The surface this binder covers is mostly helical, with exposed aromatic rings, a proline and a few charged side chains, and a stretch of loop runs alongside it. It belongs to a group II intron maturase-specific domain-containing protein from Bacillota. The binder is a helical miniprotein of 93 residues.

Target sequence: MSLLGVQQIGYGSVSNKAKKAMRQTIRDWRMNWRSNRTLEEIATKVNPVIRGWINYYGRFYKSEMHEVLKHMNRALVRWVQCKYKKLKRHQRCATHWLGKIAKRETKMFTHWQWGITPPTG

Starting binder: MSKEEKEIVEEAKELPAEFFSLQVKAAEKVKDLKPYKEFSEELQDFIYTFAKKAQELKEKGDFEELKKLIKESKKKLKELKKKLKKILKEENQ

Modelled complex:
């Protein structure tokens, strides 16, 4: 995937417009995810989008993409809390639960493969 | 850079956002995973190629070729929009 290294137009930073659009996309996804979906179903839909972001922005704007993709992990944690009632009031436990899955199934999400995973504790 | 050259670079910077918006629309609306994955791969392959070529042309200062690349990419975007509409129409049959 990154064999040739994709250089980004406009060195310096990801435009504020682009960052805002990515964050809004993640928020919109979270508002539309249903608790009856699986993580794999979510990943299948979002991975092509996340792959595009990483391929376009990720080499030269790694720290900015890091922050955007941390937001993605937080959105997934909130979905986990909606799906599993025992975790509803336990964000830290839900985060660690998801982090254990990311360690076991790192290929499930593109940004997990890129190194942006929830903490395991 | 001249004013015209800055506008060409800015246009190239903003073009991927249109492709990403289309990708998001496909993710939201297409229910059948096979055509969704095929559509996504074509779009992503194009964006990857566009990003590489656009950066190389900017670094060389070849703004005429960058302008041509932008025009070709806008044609590709229209093609992908038509493909998405076709996929969604066939899903409703």
């Amino acid at each position: 995937m990154s064999l040739l290294g994709v250089q980004q137009i406009g060195y310096g930073s990801v435009s504020n417009k682009a960052k805002k659009a990515m964050r809004q996309t993640i928020r919109d996804w979270r508002m539309n995810w249903r608790s009856n979906r699986t993580l794999e179903e979510i990943a299948t839909k979002v991975n092509p989008v996340i792959r595009g972001w990483i391929n376009y922005y990720g080499r030269f704007y790694k720290s900015e993409m890091h922050e955007v993709l941390k937001h993605m992990n937080r959105a997934l944690v909130r979905w986990v809390q909606c799906k599993y009632k025992k975790l509803k009031r336990h964000q830290r436990c839900a985060t660690h639960w998801l982090g254990k899955i990311a360690k076991r199934e790192t290929k499930m999400f593109t940004h997990w493969q890129w190194g942006i995973t929830p903490p395991t504790g | 850079m001249s004013k015209e050259e800055k506008e060409i670079v800015e246009e190239a910077k903003e073009l991927p956002a249109e492709f990403f918006s289309l990708q998001v629309k496909a993710a939201e609306k297409v229910k059948d995973l096979k055509p969704y994955k095929e559509f996504s791969e074509e779009l992503q392959d194009f964006i990857y190629t566009f990003a590489k070529k656009a950066q190389e042309l900017k670094e060389k200062g070849d703004f005429e070729e960058l302008k041509k690349l932008i025009k070709e990419s806008k044609k590709k975007l229209k093609e992908l929009k038509k493909k998405l509409k076709k996929i969604l129409k066939e899903e409703n049959q």

Every structure and binding effect described here is predicted by computation, not measured. Each mutant carries a few swaps in the binder and is compared with the working design, the best one up to that point.

## Mutant 1: both helices

Q: What does Q23V/L33E/E41L do to the starting design?

A: Predicted binding is sharply reduced, and no reliable pose emerges. In the first helix, Q23 lies against the target's P48 and V49. In the second, L33 rests on the target's T44 and K45, while position 41 has no lasting contact. Shortening one packing side chain and charging another could both hurt, but their effects cannot be separated.

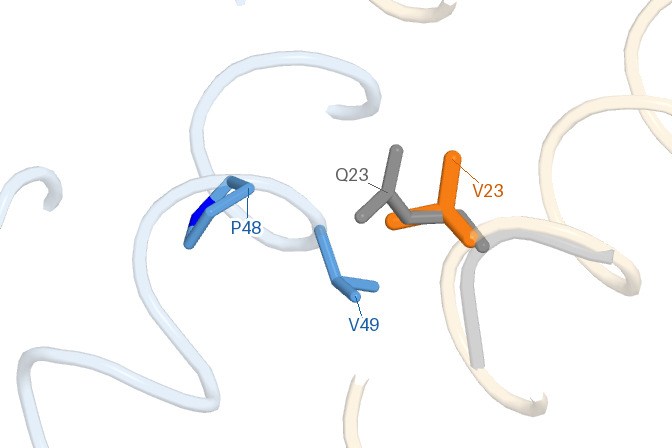
Q23V is laid onto the earlier pose beside target P48 and V49, with the old side chain gray, the new one orange and the target blue. The close-ups each come from a single predicted structure, whose polar contacts are dashed; the text goes by what most predictions agree on, which may be fewer bonds.

## Mutant 2: lysine and serine

Q: How does F20K/A27S fare?

A: It is strongly disfavored by the calculation, which cannot place it with confidence. The binder's F20 covers the target's G52, W53, Y56 and Y57, and A27 makes a backbone hydrogen bond to target K45. Serine keeps that backbone, so the likelier trouble is a charged lysine on a largely aromatic patch.

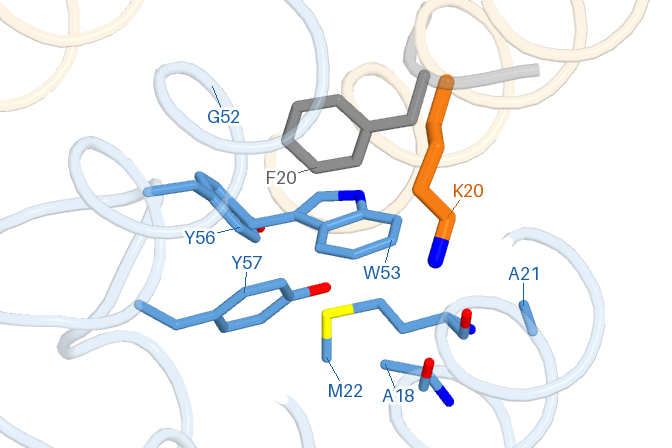
F20K is shown with target G52, W53, Y56 and Y57.

## Mutant 3: two glutamates

Q: What comes of A17E/Q55E?

A: This mutant is far superior by the score and becomes the working design. In the first helix, A17 has no steady partner, and E17 only grazes the target's A18 and Y57. In the second, Q55 touches target Q8 and hydrogen-bonds to the backbone of I9, whereas E55 leans on target F60. The binder's Q44 also gains packing on target P48. These modest changes do not explain so large a gain.

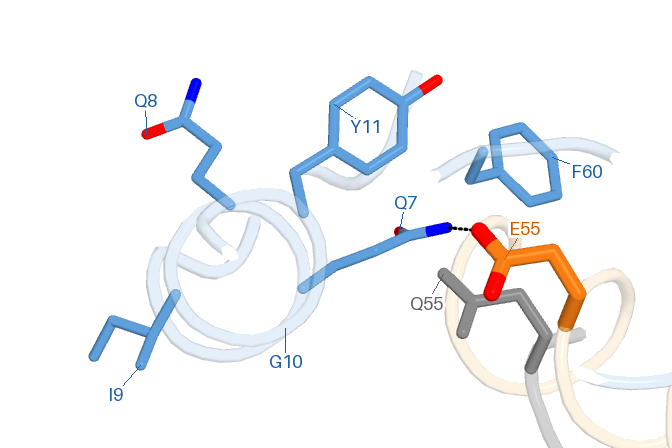
Q55E is shown with target Q8, I9 and F60.

## Mutant 4: the end of the first helix

Q: What happens with A27E/V30Y?

A: Predicted binding falls steeply, with no trustworthy pose. The binder's A27 and V30, the latter in the connecting loop, both hydrogen-bond to target K45 through backbone. Larger side chains may crowd this close approach.

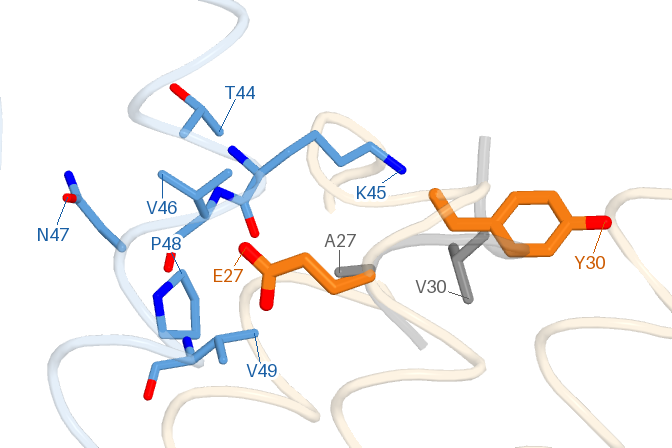
A27E/V30Y is laid onto the earlier pose near target T44, K45 and V49.

## Mutant 5: shorter side chains

Q: How does the first helix respond to K13S/Q23A?

A: The mutant is far inferior by the score, and its placement is uncertain. K13 only brushes the target's G10 and Y56, while Q23 packs against target P48 and V49. Alanine would cover less of that pair, making it the more plausible cause.

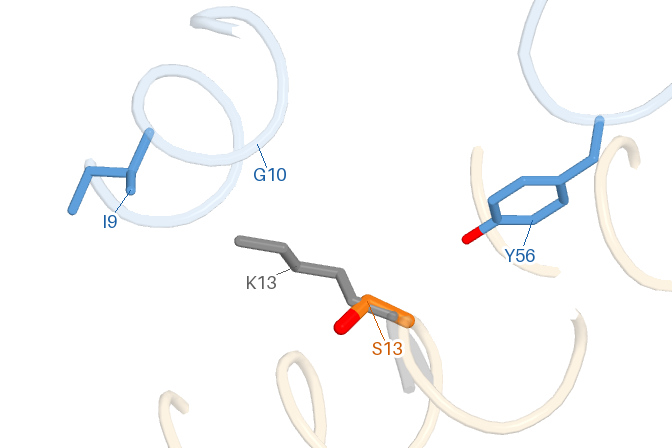
K13S is laid onto the earlier pose with target I9, G10 and Y56.

## Mutant 6: two tryptophans

Q: What is the effect of K6W/L33W?

A: The calculation strongly disfavors it and settles on no dependable pose. The binder's K6 has no regular contact, but L33 sits against the target's T44 and K45. A bulky indole may not fit where leucine does, though neither swap is tested alone.

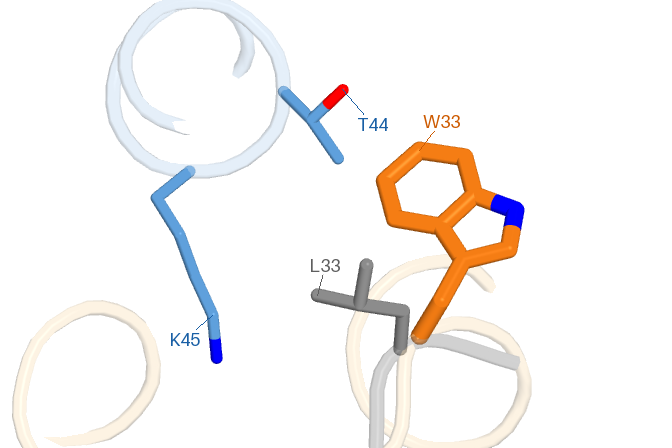
L33W is shown beside target T44 and K45.

## Mutant 7: tyrosine and asparagine

Q: Where does E17Y/Q23N leave the design?

A: Predicted binding is greatly reduced. Y17 packs on target A18, which E17 only skims. N23 stays on target V49 but trades packing on P48 for a hydrogen bond to its backbone, and the binder's I47 gains contact with target Y56. The contacts offer no clear reason for the drop, although position 23 has again been shortened.

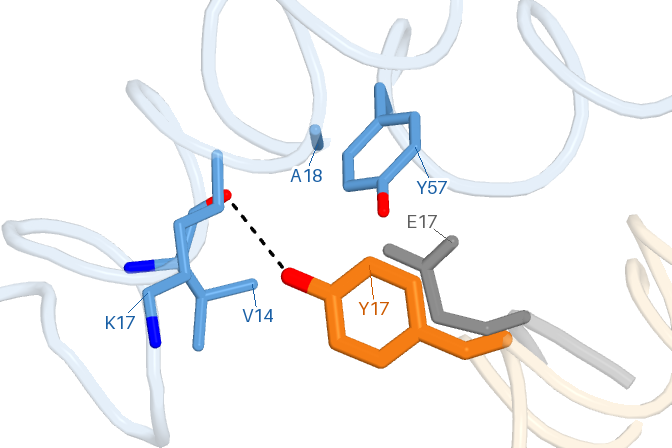
E17Y is shown with target A18 and Y57.

## Mutant 8: rearranging the rings

Q: How does M1W/F20L/Y36S compare?

A: It is far inferior by the score and has no convincing pose. The binder's terminal M1 touches target V6, and F20 covers the aromatic patch. Y36, in the second helix, packs on target K45 and P48 and hydrogen-bonds to the K45 backbone. Serine is probably too short for either job, but the other swaps may contribute.

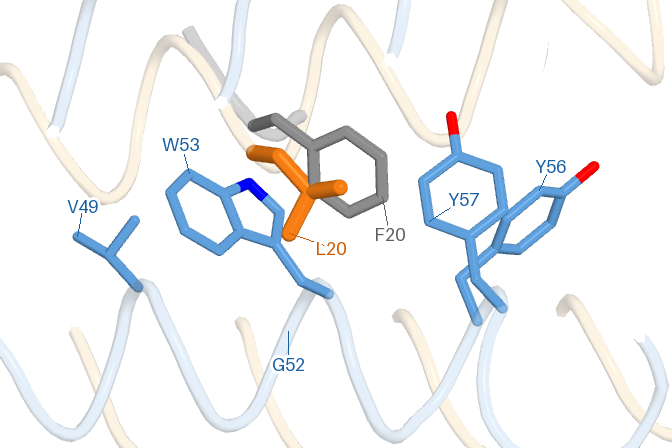
F20L is laid onto the earlier pose with target G52, W53, Y56 and Y57.

## Mutant 9: two asparagines

Q: What does S40N/Y48N do along the second helix?

A: Predicted binding is reduced. N40 packs on target P48 as serine does, but N48 hardly reaches target N55, where the tyrosine rests. The pose shifts: the binder's Q23 exchanges packing on target P48 for a hydrogen bond to its backbone, and E55 moves from target F60 to Y11. Lost reach at position 48 or extra bulk at 40 could be responsible.

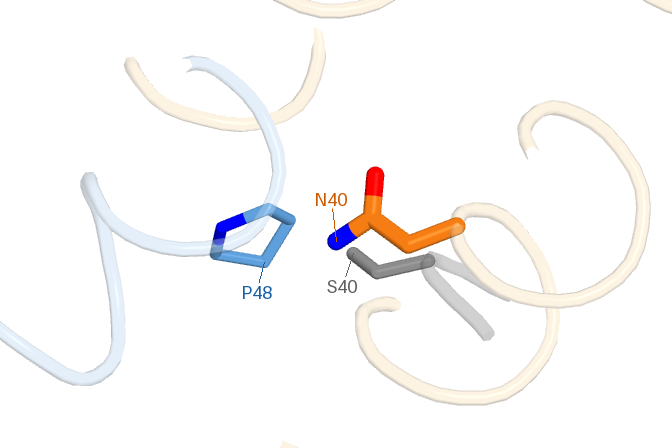
S40N is shown against target P48.

## Mutant 10: glutamate and alanine

Q: What follows from K6E/S40A?

A: It is heavily disfavored by the calculation. Position 6 has no steady contact either way, and A40 still packs on target P48. Yet the binder shifts, and its Q44 loses hydrogen bonds to the backbone of target P48 and G52, while Q23 gains one to P48. The swapped residues' own contacts do not explain the movement.

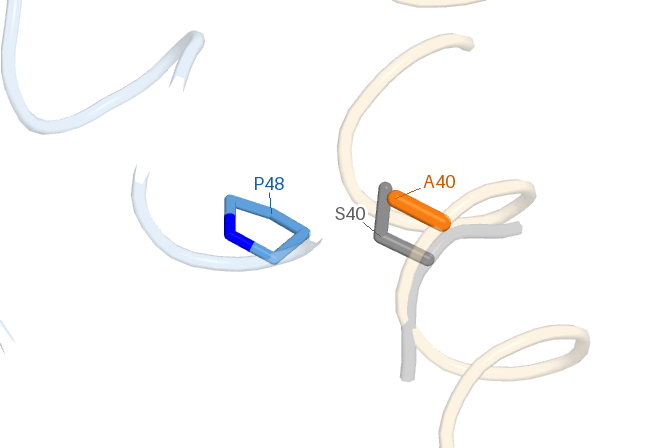
S40A is shown against target P48.

## Mutant 11: one lysine and two aromatics

Q: How is K6L/Y36D/F50I judged?

A: Predicted binding drops sharply, leaving no reliable pose. The binder's K6 has no stable partner, but the other swaps remove rings from the interface: Y36 from target K45 and P48, and F50 from target Y56. Aspartate could in principle pair with a lysine, but it lacks tyrosine's reach and broad packing face.

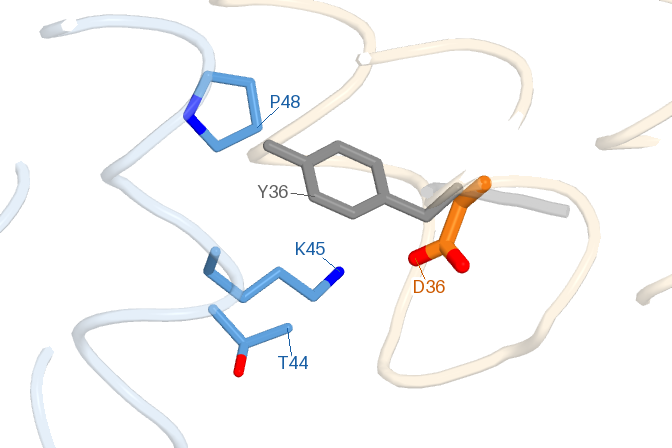
Y36D is laid onto the earlier pose near target T44, K45 and P48.

## Mutant 12: leucine and glutamate

Q: What does F20L/Y48E bring?

A: It is superior by the score, and both swaps enter the working design. L20 keeps the target's G52 and Y56 but gives up W53 and Y57. Where Y48 simply packs on target N55, E48 hydrogen-bonds to it and forms a salt bridge with target R51.

The pose shifts, bringing the binder's V9, A12 and K13 onto target I9, while A51 leaves target Y56 and E55 leaves target F60. Either the charge pair or the new seating could explain the gain. Leucine is evidently acceptable at position 20, which points toward Y36S or M1W in mutant 8.

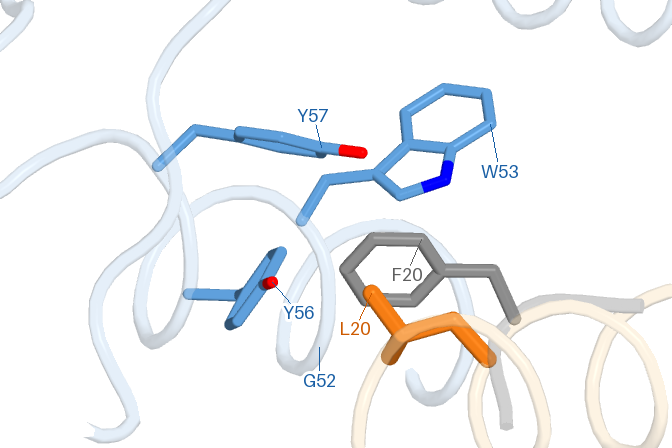
F20L is shown with target G52, W53, Y56 and Y57.

## Mutant 13: along the first helix

Q: What is the result of P16M/A27S/E28L?

A: Predicted binding is improved, and all three swaps are carried forward. M16 packs on target Y56 as proline does, and methionine generally suits a helix better. S27 keeps the backbone bond to target K45 and adds a hydrogen bond to target W29. The binder's E28 sits near the like-charged target D28, whereas L28 packs on both D28 and W29, plausibly replacing repulsion with useful contact.

Elsewhere, the binder's V9 and L66 gain packing on target Q7 and I9 respectively, and its D45 loses a salt bridge to target R51. No single swap can take the credit.

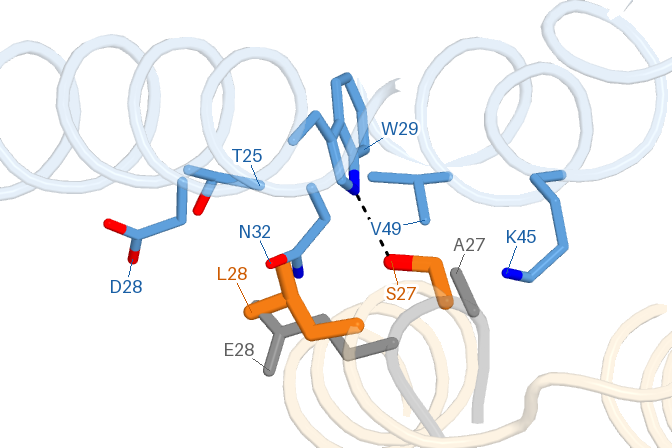
A27S/E28L is shown with target D28, W29 and K45.

## Mutant 14: moving a charge

Q: How does Q44E/E48G perform?

A: Predicted binding is essentially unchanged, so the working design stays. G48 gives up the salt bridge to target R51, and E44 picks it up, still packing on target P48 but losing the hydrogen bond to its backbone. The binder's V9 also leaves target Q7. One acid seems able to stand in for the other.

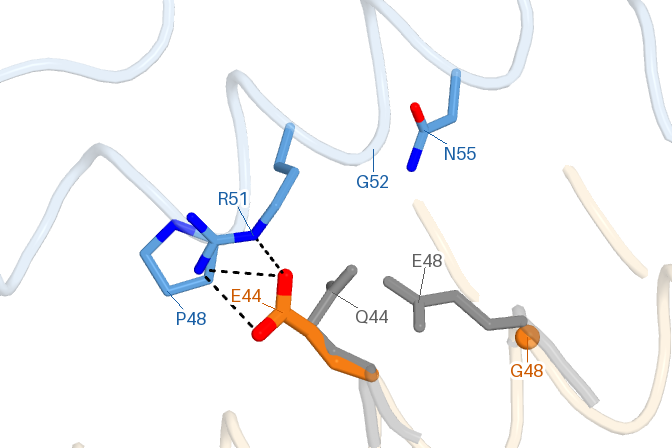
Q44E/E48G is shown with target P48, R51 and N55.

## Mutant 15: neighboring helical turns

Q: What about S40A/Q44E?

A: The two designs are about level by the score, and the swaps are not kept. A40 stays on target P48, while E44 leaves it to pair with target R51. The binder's E48 loses its own bridge, so the acids appear to compete. Among other adjustments, the binder's K13 gains a hydrogen bond to the backbone of target Y11, and V24 leaves target V49. Alanine at 40 is tolerated here, suggesting that K6E or the earlier context mattered in mutant 10.

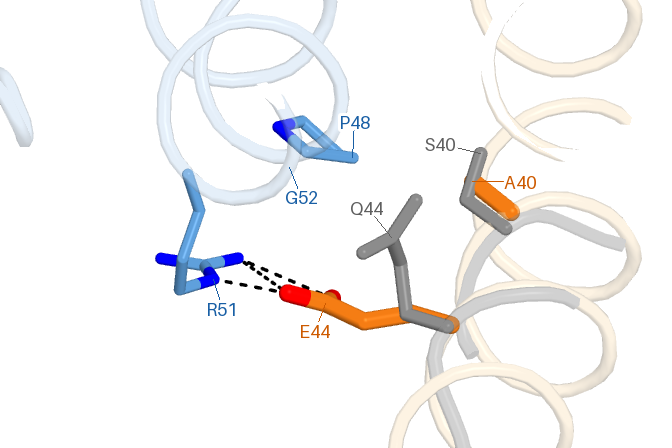
S40A/Q44E is shown with target P48, R51 and G52.

## Mutant 16: the second and third helices

Q: What does Q44L/A54S/L66M change?

A: The calculation shows no real preference, and the working design stands. L44 replaces glutamine's hydrogen bond with packing on target P48 and R51. S54 and M66 both lose contact with target I9, and the binder's V9 and E17 let go of target Q7 and Y56 respectively. These contacts may be dispensable, or the leucine may offset their loss.

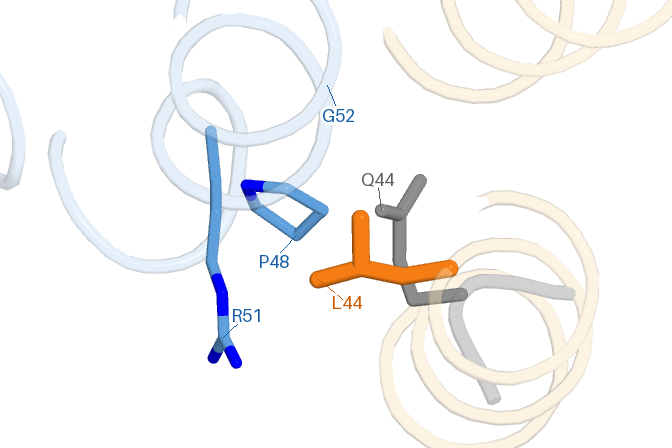
Q44L is shown with target P48, R51 and G52.

## Mutant 17: a base and an acid

Q: How does L20K/Q44E turn out?

A: It is far inferior by the score. K20 touches target Y56 but no longer G52, while E44 moves from target P48 to a salt bridge with R51. The pose shifts, pulling the binder's V9 off target Q7 and I9, and Q23 off target P48. Since Q44E appears in two neutral mutants, lysine is the probable cause, echoing mutant 2.

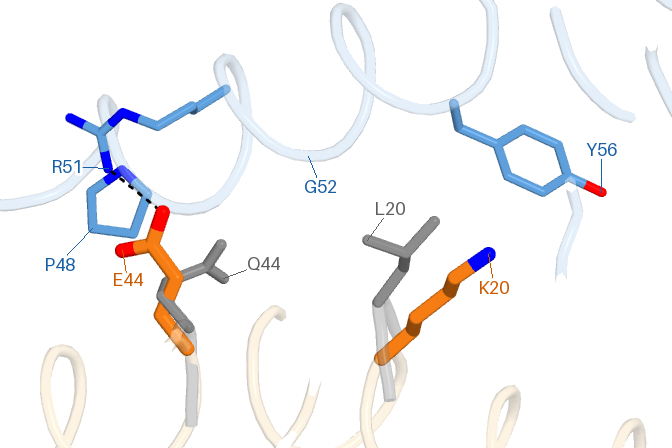
L20K/Q44E is shown with target P48, R51, G52 and Y56.

## What this target wants

The best design is mutant 13, which carries P16M/A17E/F20L/A27S/E28L/Y48E/Q55E. It is far superior to the start by the score, and its interface is predicted with confidence.

Final binder: MSKEEKEIVEEAKELMEEFLSLQVKASLKVKDLKPYKEFSEELQDFIETFAKKAEELKEKGDFEELKKLIKESKKKLKELKKKLKKILKEENQ

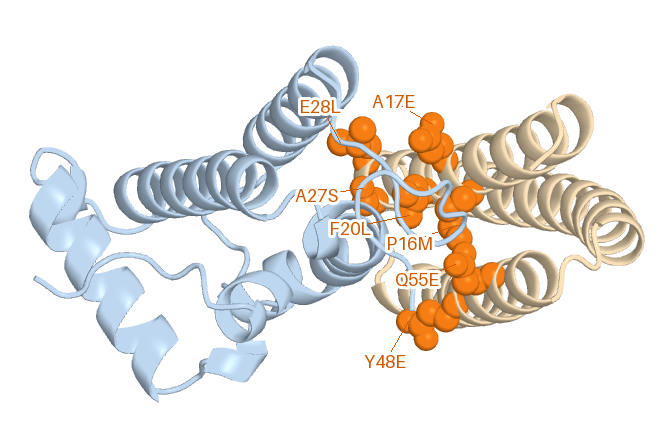
The final complex has the target in pale blue, the binder in pale orange and the side chains that differ from the start as orange spheres.

The predictions favor nonpolar cover for the target's G52 and Y56, supplied by the binder's L20 with M16 alongside and E17 hydrogen-bonding to the tyrosine. Around target K45, P48 and V49, they favor keeping the binder's Q23, L33 and Y36, and the backbone bonds from positions 27 and 30. A small serine at 27 and a leucine at 28 suit the target's W29 and D28.

Target R51 appears to want one acidic partner, from binder position 48 or 44, and position 44 also accepts glutamine or leucine. At the target's loop, I9 is covered by the binder's V9, A12 and K13 among others, with E55 bonding to its backbone.

The calculations argue against lysine at binder position 20, shorter side chains at 23 or 36, bulk at 27 and 30, and glutamate or tryptophan at 33. An acid next to target D28 also looks worth avoiding. Because the swaps always come in groups, each of these preferences is an inference.